Nanobody edits against a CueP family metal-binding protein

The surface covered by the binder lay in the C-terminal part of the target, a CueP family metal-binding protein from Bacillaceae. It consisted of strands and their adjoining loops, with a few residues contributed from earlier in the chain. The binder was a 116-residue nanobody (VHH).

Target sequence: MLRKWIVLLTMSCMIGLIGCSNEETSLSDEEVKTMIHEYSTDQLEATSASVNANQLIVEKDNETMAYDLPEEEFFLSIAPFQNATHPCTYHSLTGCQSELTDTTFDVYIEDADGNIIVNKEMTSFNNGFIDIWLPRNEKFYVTISYQDKEAKAELSTFDDDPTCITTMQLL

Starting nanobody: QVQLVESGGGLVQPGGRLRLSCAASGFSFEFTQEQWYRQSPGTERELVAAIQADEDITDYGDSVKGRFTISRDNAKTTVYLEMNSLKPEDTATYYCSANSGRYWYWGRGTQVTVSS

The predicted pose of the binder on its target:
Amino acid sequence: MLRKWIVLLTMSCMIGLIGCSNEETSLSDEEVKTMIHEYSTDQLEATSASVNANQLIVEKDNETMAYDLPEEEFFLSIAPFQNATHPCTYHSLTGCQSELTDTTFDVYIEDADGNIIVNKEMTSFNNGFIDIWLPRNEKFYVTISYQDKEAKAELSTFDDDPTCITTMQLL
Amino acid sequence: QVQLVESGGGLVQPGGRLRLSCAASGFSFEFTQEQWYRQSPGTERELVAAIQADEDITDYGDSVKGRFTISRDNAKTTVYLEMNSLKPEDTATYYCSANSGRYWYWGRGTQVTVSS
């Protein structure tokens, strides 16, 4: 008698779950990364779109929407510079601008154990930024090179860390 | 706790020389860019010299090029500024700064006065 009721309850719960397939604020990791890229490249428009350590925050049509970032990855946006920079804590996808637009850099990143995480060319967007996804809650050592100049940084990916790096000067 | 402590400032005659030191602690010195800035009253803070983690990569402000030399000692976590052929125009507060790529740290400064 008790086993038959457990089976009926589980079937009812499964039917209810099927009806809840349309979560309005829940995006997959790939969907949120694509949205961030589309704001960064002017393919989407908003009053503002910014990324803190945990969320993409979009303001559009007097509404504010928040989308969770991937649980395992931290969003980092870097604008290497030679002459002029600006202060930045959390990256504005729609507002932050830097001098080296559409520029290809050599990007090299190690973790604290010496494992190579990134070793490739990356081209900045028309806003001057390159975007990188790194494992959360770790420390990294970053080298960016351009035209025989380089910049180095020690970065970390904890919940209170900035997502915007405008302090890497190429010399 | 990050610390940048400048020393070696003082009063010197025109044509003289000074050596500034900046002792650094609390961050990975080998992965940071180090700078000297200066500021005179009524002016903006200006770049004097910068050195990358690779000590062969340096840059200088136009007004000090050929007279000042920046160097670093990674084993002592210390940055130096050798100042030669000093002019009255070099009178300023000199600030050590460290750029870890994410954070920009500043010392309290040391006074250099070039006066006859």

All structures and binding changes here came from computer predictions of the interface, and none was measured. Residues were numbered sequentially along each chain, without an antibody numbering scheme. Each design was made from and compared with the parent sequence, meaning the best one so far. The starting nanobody could not be placed on the target with confidence.

Design 1. F31W/I57R, in CDR1 and CDR2, was predicted to improve binding. The nanobody now had a defined position. Its Trp31 lay against target Tyr141, Lys152, Ala153 and Glu154, where a broad indole ring could cover both an aromatic neighbor and the carbon stems of charged side chains. Binder Arg57 rested against target Glu150 and Leu171, formed a salt bridge with Glu150, and hydrogen-bonded to the backbone of Asp148 and Leu171. Isoleucine could have offered none of those polar interactions. Either edit may have driven the gain, and both were carried forward.

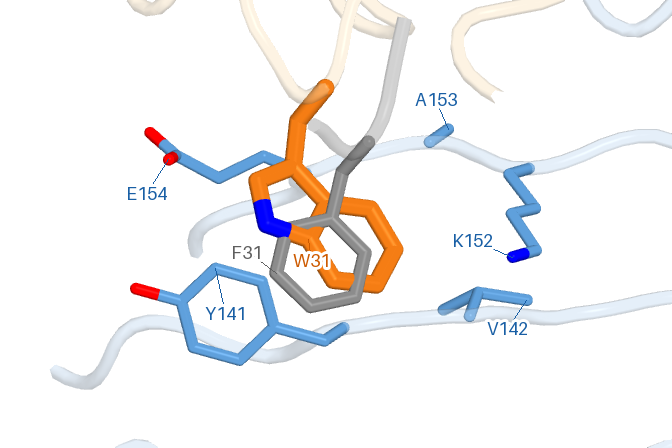
F31W beside target Tyr141, Lys152, Ala153 and Glu154, with the old side chain in gray, the new one in orange and target residues in blue. Each close-up shows one of several predicted models, with close polar atoms joined by dashes; the description keeps to bonds found in a majority of the models.

Design 2. The CDR3 edit R102G was predicted to improve binding greatly. Binder Arg102 had formed a salt bridge with target Asp161, whereas glycine only grazed Cys88, Leu155, Pro162, Cys164, Ile165 and Thr167. Binder Asn99 and Gly101 lost hydrogen bonds to target Thr167, while Gln33 came against target Gln169 and Gln52 bonded to its backbone. Removing a long side chain probably let the loop settle closer to this largely nonpolar patch, a benefit that outweighed the salt bridge. Gly102 was kept.

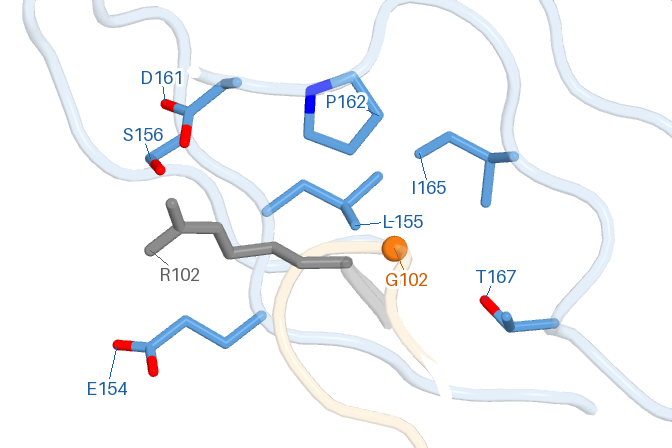
R102G with target Leu155, Asp161, Pro162, Ile165 and Thr167.

Design 3. With S100Y/Y103R, both in CDR3, predicted binding improved. Binder Ser100 had made no lasting contact, but the longer tyrosine lay against target Glu154 and hydrogen-bonded to it. Binder Arg103 did what Tyr103 had done, bonding to the backbone of target Asp160 and resting on Pro162. The new contacts pointed to Tyr100, although a positive charge near an acidic loop may also have helped. Both edits entered the parent sequence.

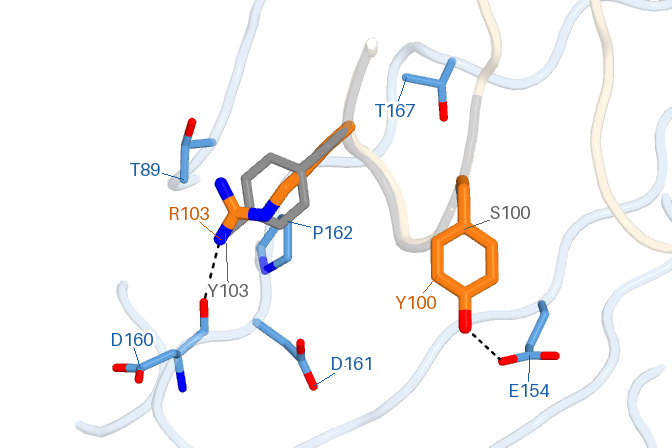
S100Y/Y103R with target Glu154, Asp160, Asp161 and Pro162.

Design 4. Q33L/Q52D, in CDR1 and CDR2, was predicted to impair binding. Binder Leu33 stayed against target Gln169 but could not reproduce glutamine's hydrogen bond to its backbone. Binder Gln52 had bonded to the backbone of target Glu150 and Gln169 and touched Ala151. Aspartate lost these contacts and put a negative charge near Glu150, a likely source of repulsion. New links from binder Gln35, Asp54 and Asn99 to target Gln169, Lys152 and Thr167, respectively, did not compensate. The pair was dropped.

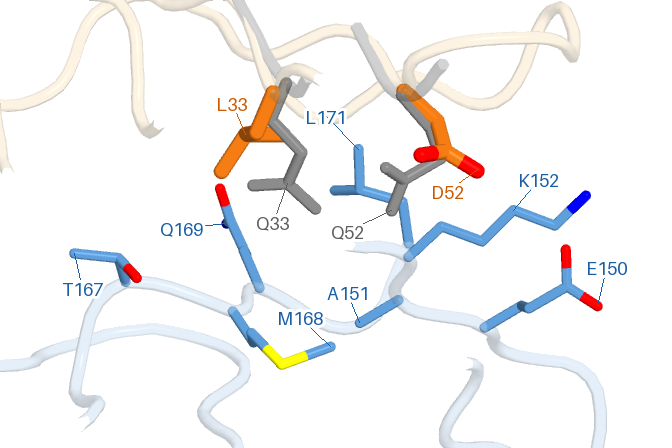
Q33L/Q52D with target Glu150, Ala151, Lys152 and Gln169.

Design 5. Q33L/E34M/N99G, spanning CDR1 and CDR3, was predicted to improve binding. Binder Leu33 again gave up the backbone hydrogen bond while staying against target Gln169. Position 34 had no steady target contact as either residue, and Gly99 only brushed target Thr167, against which asparagine had rested. Meanwhile, binder Gln35 gained a hydrogen bond to target Gln169, and Gln52 reached the backbone of Lys152 and the side of Leu171. The edits may have helped by letting their neighbors fit better, though their shares could not be separated. Leu33's presence here also made Q52D the likelier cause of design 4's setback. All three edits were retained.

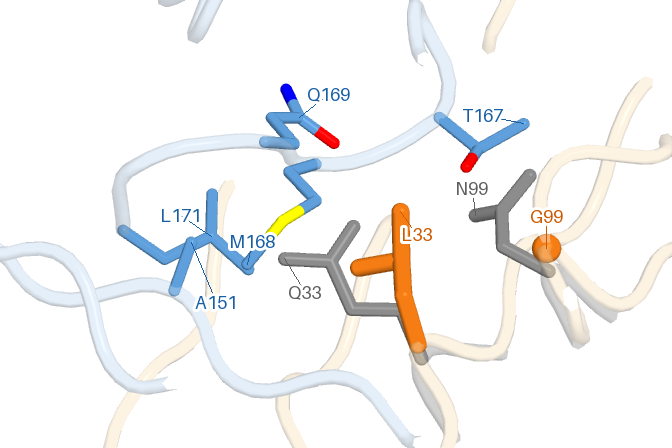
Q33L and N99G near target Thr167, Gln169 and Leu171.

Design 6. For Y100R/G101V in CDR3, the prediction was greatly impaired binding. Binder Arg100 replaced tyrosine's hydrogen bond and ring contact with a salt bridge to target Glu154. Binder Gly101 had shared a backbone-to-backbone hydrogen bond with that same residue. Valine lost it and made only glancing contact with the surrounding surface, and binder Gln52 lost its bond to the target Lys152 backbone. A charge pair was apparently a poor exchange for this close fit, but neither edit could be blamed alone. The parent sequence stood.

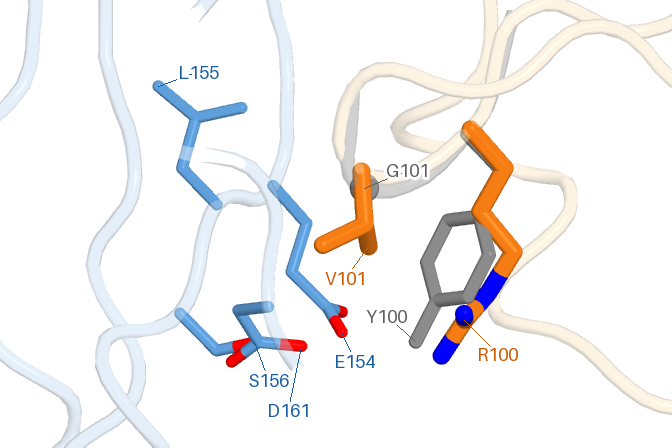
Y100R/G101V beside target Glu154, Leu155, Ser156 and Asp161.

Design 7. G101T in CDR3 left predicted binding about the same. Like glycine, binder Thr101 made the backbone hydrogen bond with target Glu154. Threonine is branched and close to valine in size, so bulk at this position was unlikely to explain design 6 by itself. The edit was not adopted.

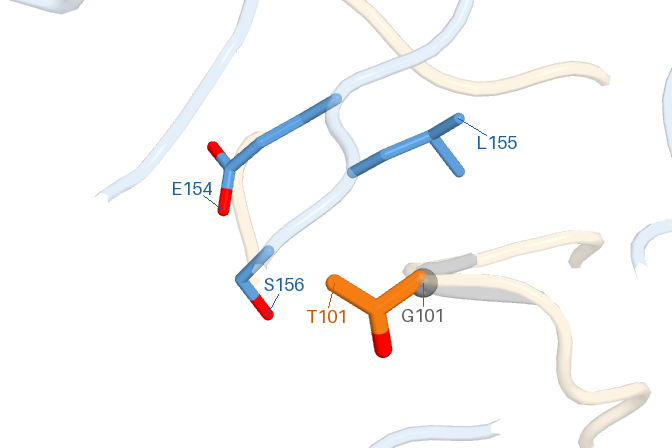
G101T next to target Glu154, Leu155 and Ser156.

Design 8. Q35M/Y100F, in CDR1 and CDR3, was predicted to make little difference to binding. Binder Met35 scarcely reached target Gln169, to which glutamine had hydrogen-bonded. Phe100 kept the ring against target Glu154 but lacked the hydroxyl to bond with it, and binder Gln52 lost its bond to the target Glu150 backbone. These hydrogen bonds appeared dispensable, suggesting that the ring was the more useful part of Tyr100. Neither edit was kept.

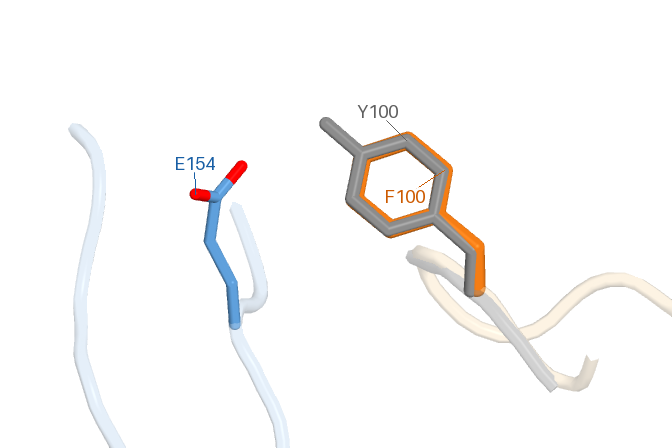
Y100F beside target Glu154.

Design 9. L33S/G102I, in CDR1 and CDR3, was predicted to impair binding severely. The nanobody's placement became uncertain, so no new contacts could be assigned. Serine offered less surface than binder Leu33 had laid against target Gln169, and isoleucine added bulk where Gly102 had approached target Pro162, Ile165 and Thr167. Crowding at 102 would agree with design 2, but the serine could also have contributed. Both edits were discarded.

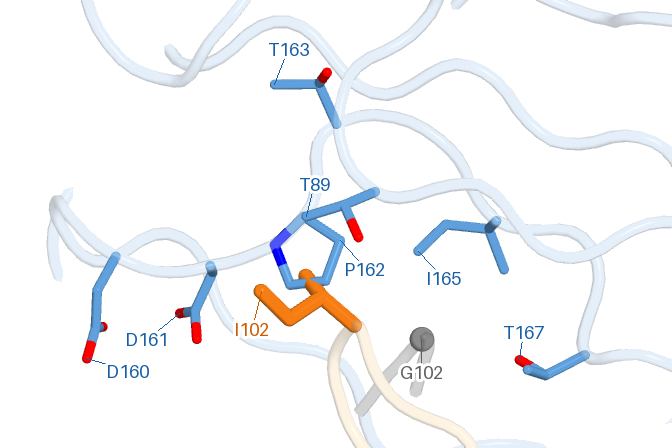
G102I, laid onto the parent sequence's pose, among target Thr89, Asp161, Pro162, Ile165 and Thr167.

Design 10. Predicted binding was essentially unchanged by S28N in CDR1. Binder Asn28 preserved serine's hydrogen bond to target Glu154 and added some contact with it. Either small polar side chain seemed adequate, and Ser28 stayed.

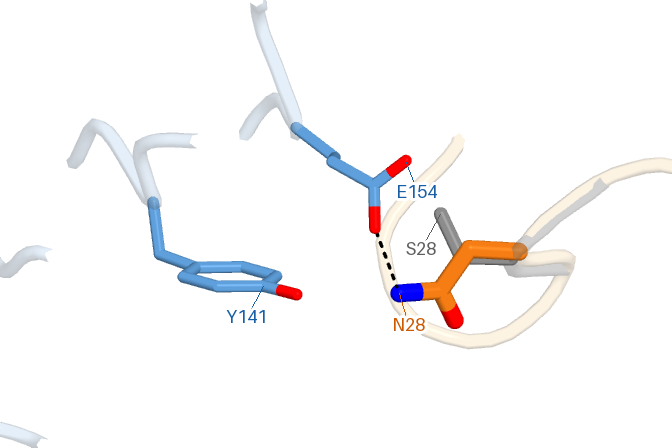
S28N near target Tyr141 and Glu154.

Design 11. L33I in CDR1 had no clear effect on predicted binding. Binder Ile33 lay against target Gln169 as leucine had, although binder Gln52 lost its bond to the target Glu150 backbone. The site apparently accepted either shape of this hydrophobic side chain. Leu33 remained.

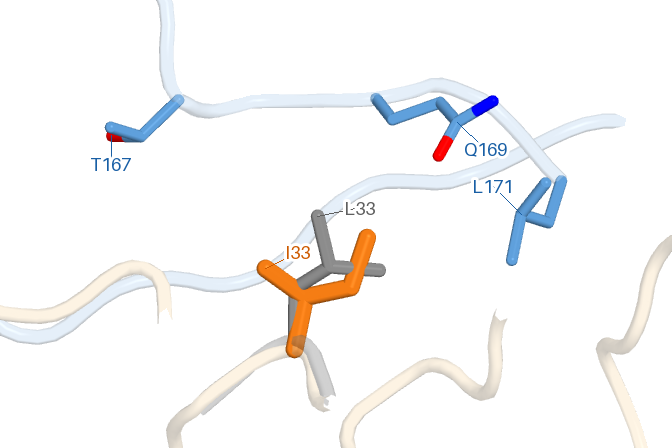
L33I with target Thr167, Gln169 and Leu171.

Design 12. W31H/T58P/R103N, one edit in each CDR, was predicted to impair binding. Binder His31 touched target Tyr141 and Glu154 but no longer covered Lys152 and Ala153 as tryptophan had. Pro58 lost threonine's faint contact with target Leu171. Asn103 gave up arginine's bond to the target Asp160 backbone and only skimmed Pro162 and Thr167. Binder Gln52, Ala53 and Tyr100 also lost close contacts, despite a new salt bridge from Asp54 to target Lys152. The shorter side chains probably covered too little surface, though proline may also have disturbed CDR2. None was carried forward.

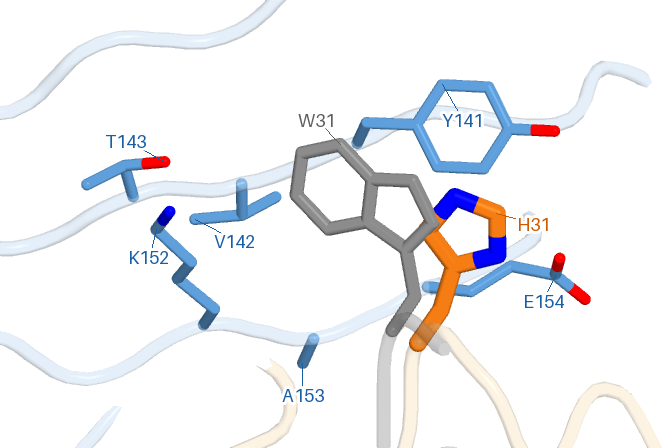
W31H against target Tyr141, Lys152, Ala153 and Glu154.

Design 13. A50N in CDR2 was predicted to leave binding much as it was. Binder Ala50 had lightly touched target Gln169 and Leu171, and asparagine formed a hydrogen bond to Gln169. However, binder Gln35 lost its own bond to that residue, and Gln52 lost its bond to the target Lys152 backbone. The gain and losses seemed to cancel, and Ala50 stayed.

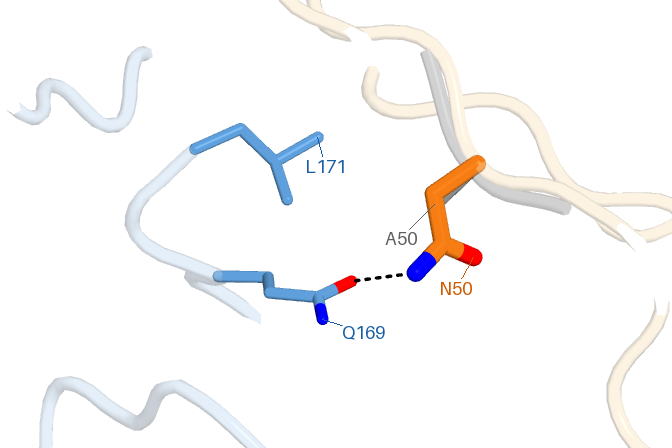
A50N beside target Gln169 and Leu171.

Design 14. A large impairment of binding was predicted for G99I in CDR3. Binder Ile99 pressed against target Thr167, which glycine had only brushed, and binder Asp59 gained contact with target Leu171. But binder Leu33 and Gln35 both let go of target Gln169, and Gln52 left Ala151. The bulky, branched side chain probably propped neighboring parts of the interface apart, so more local contact meant a poorer overall fit. Gly99 was retained.

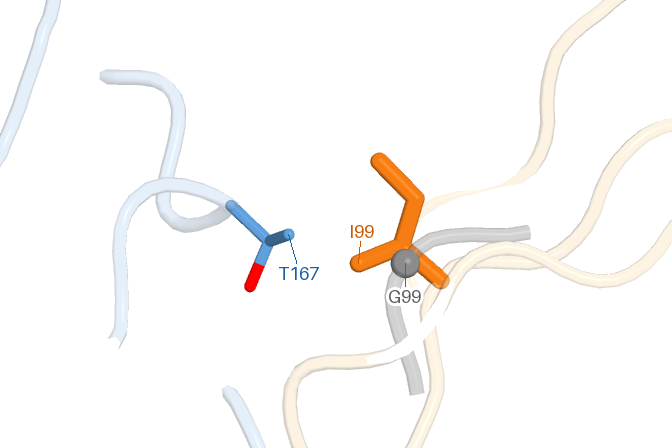
G99I next to target Thr167.

Design 15. T58Y in CDR2 was predicted to be roughly neutral for binding. Binder Tyr58 made only marginal contact with target Leu171, just as threonine had, so the added ring apparently found nothing useful to cover. The parent sequence was left unchanged.

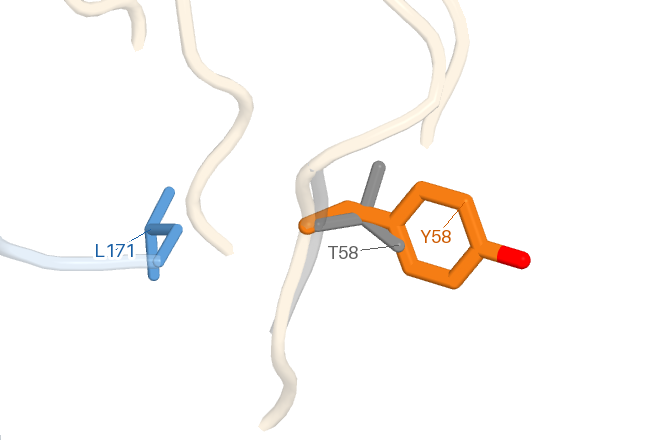
T58Y near target Leu171.

The best sequence overall was design 5, carrying F31W/Q33L/E34M/I57R/N99G/S100Y/R102G/Y103R. It had a confidently modelled interface and was predicted to bind far better than the starting nanobody.

Final nanobody: QVQLVESGGGLVQPGGRLRLSCAASGFSFEWTLMQWYRQSPGTERELVAAIQADEDRTDYGDSVKGRFTISRDNAKTTVYLEMNSLKPEDTATYYCSAGYGGRWYWGRGTQVTVSS

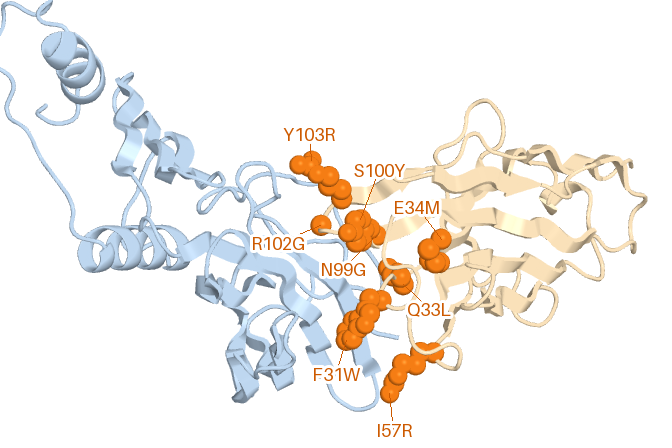
The whole final complex, with the target in pale blue, the binder in pale orange and side chains that differ from the start as orange spheres.

For this target, the predictions favored a close fit along the Glu150–Glu154 strand and around Thr167, Gln169 and Leu171. Binder positions 31 and 100 were best served by aromatic rings, with tryptophan over target Tyr141, Lys152 and Ala153, and tyrosine or phenylalanine against Glu154. In CDR2, the favored combination was Arg57 pairing with target Glu150 and neutral Gln52 bonding to the target backbone. Binder position 33 suited leucine or isoleucine against target Gln169, and 103 suited a long side chain reaching the Asp160 backbone and Pro162. Several of these preferences rested on combined edits.

The clearest predicted preference was for glycine at binder positions 99 and 102, while 101 accepted glycine or threonine, both of which kept the backbone bond to target Glu154. Positions 28, 35, 50 and 58 tolerated the substitutions tried. The predictions argued against bulk at 99 or 102, an acidic residue at 52, and gaining a salt bridge at the expense of the surrounding fit.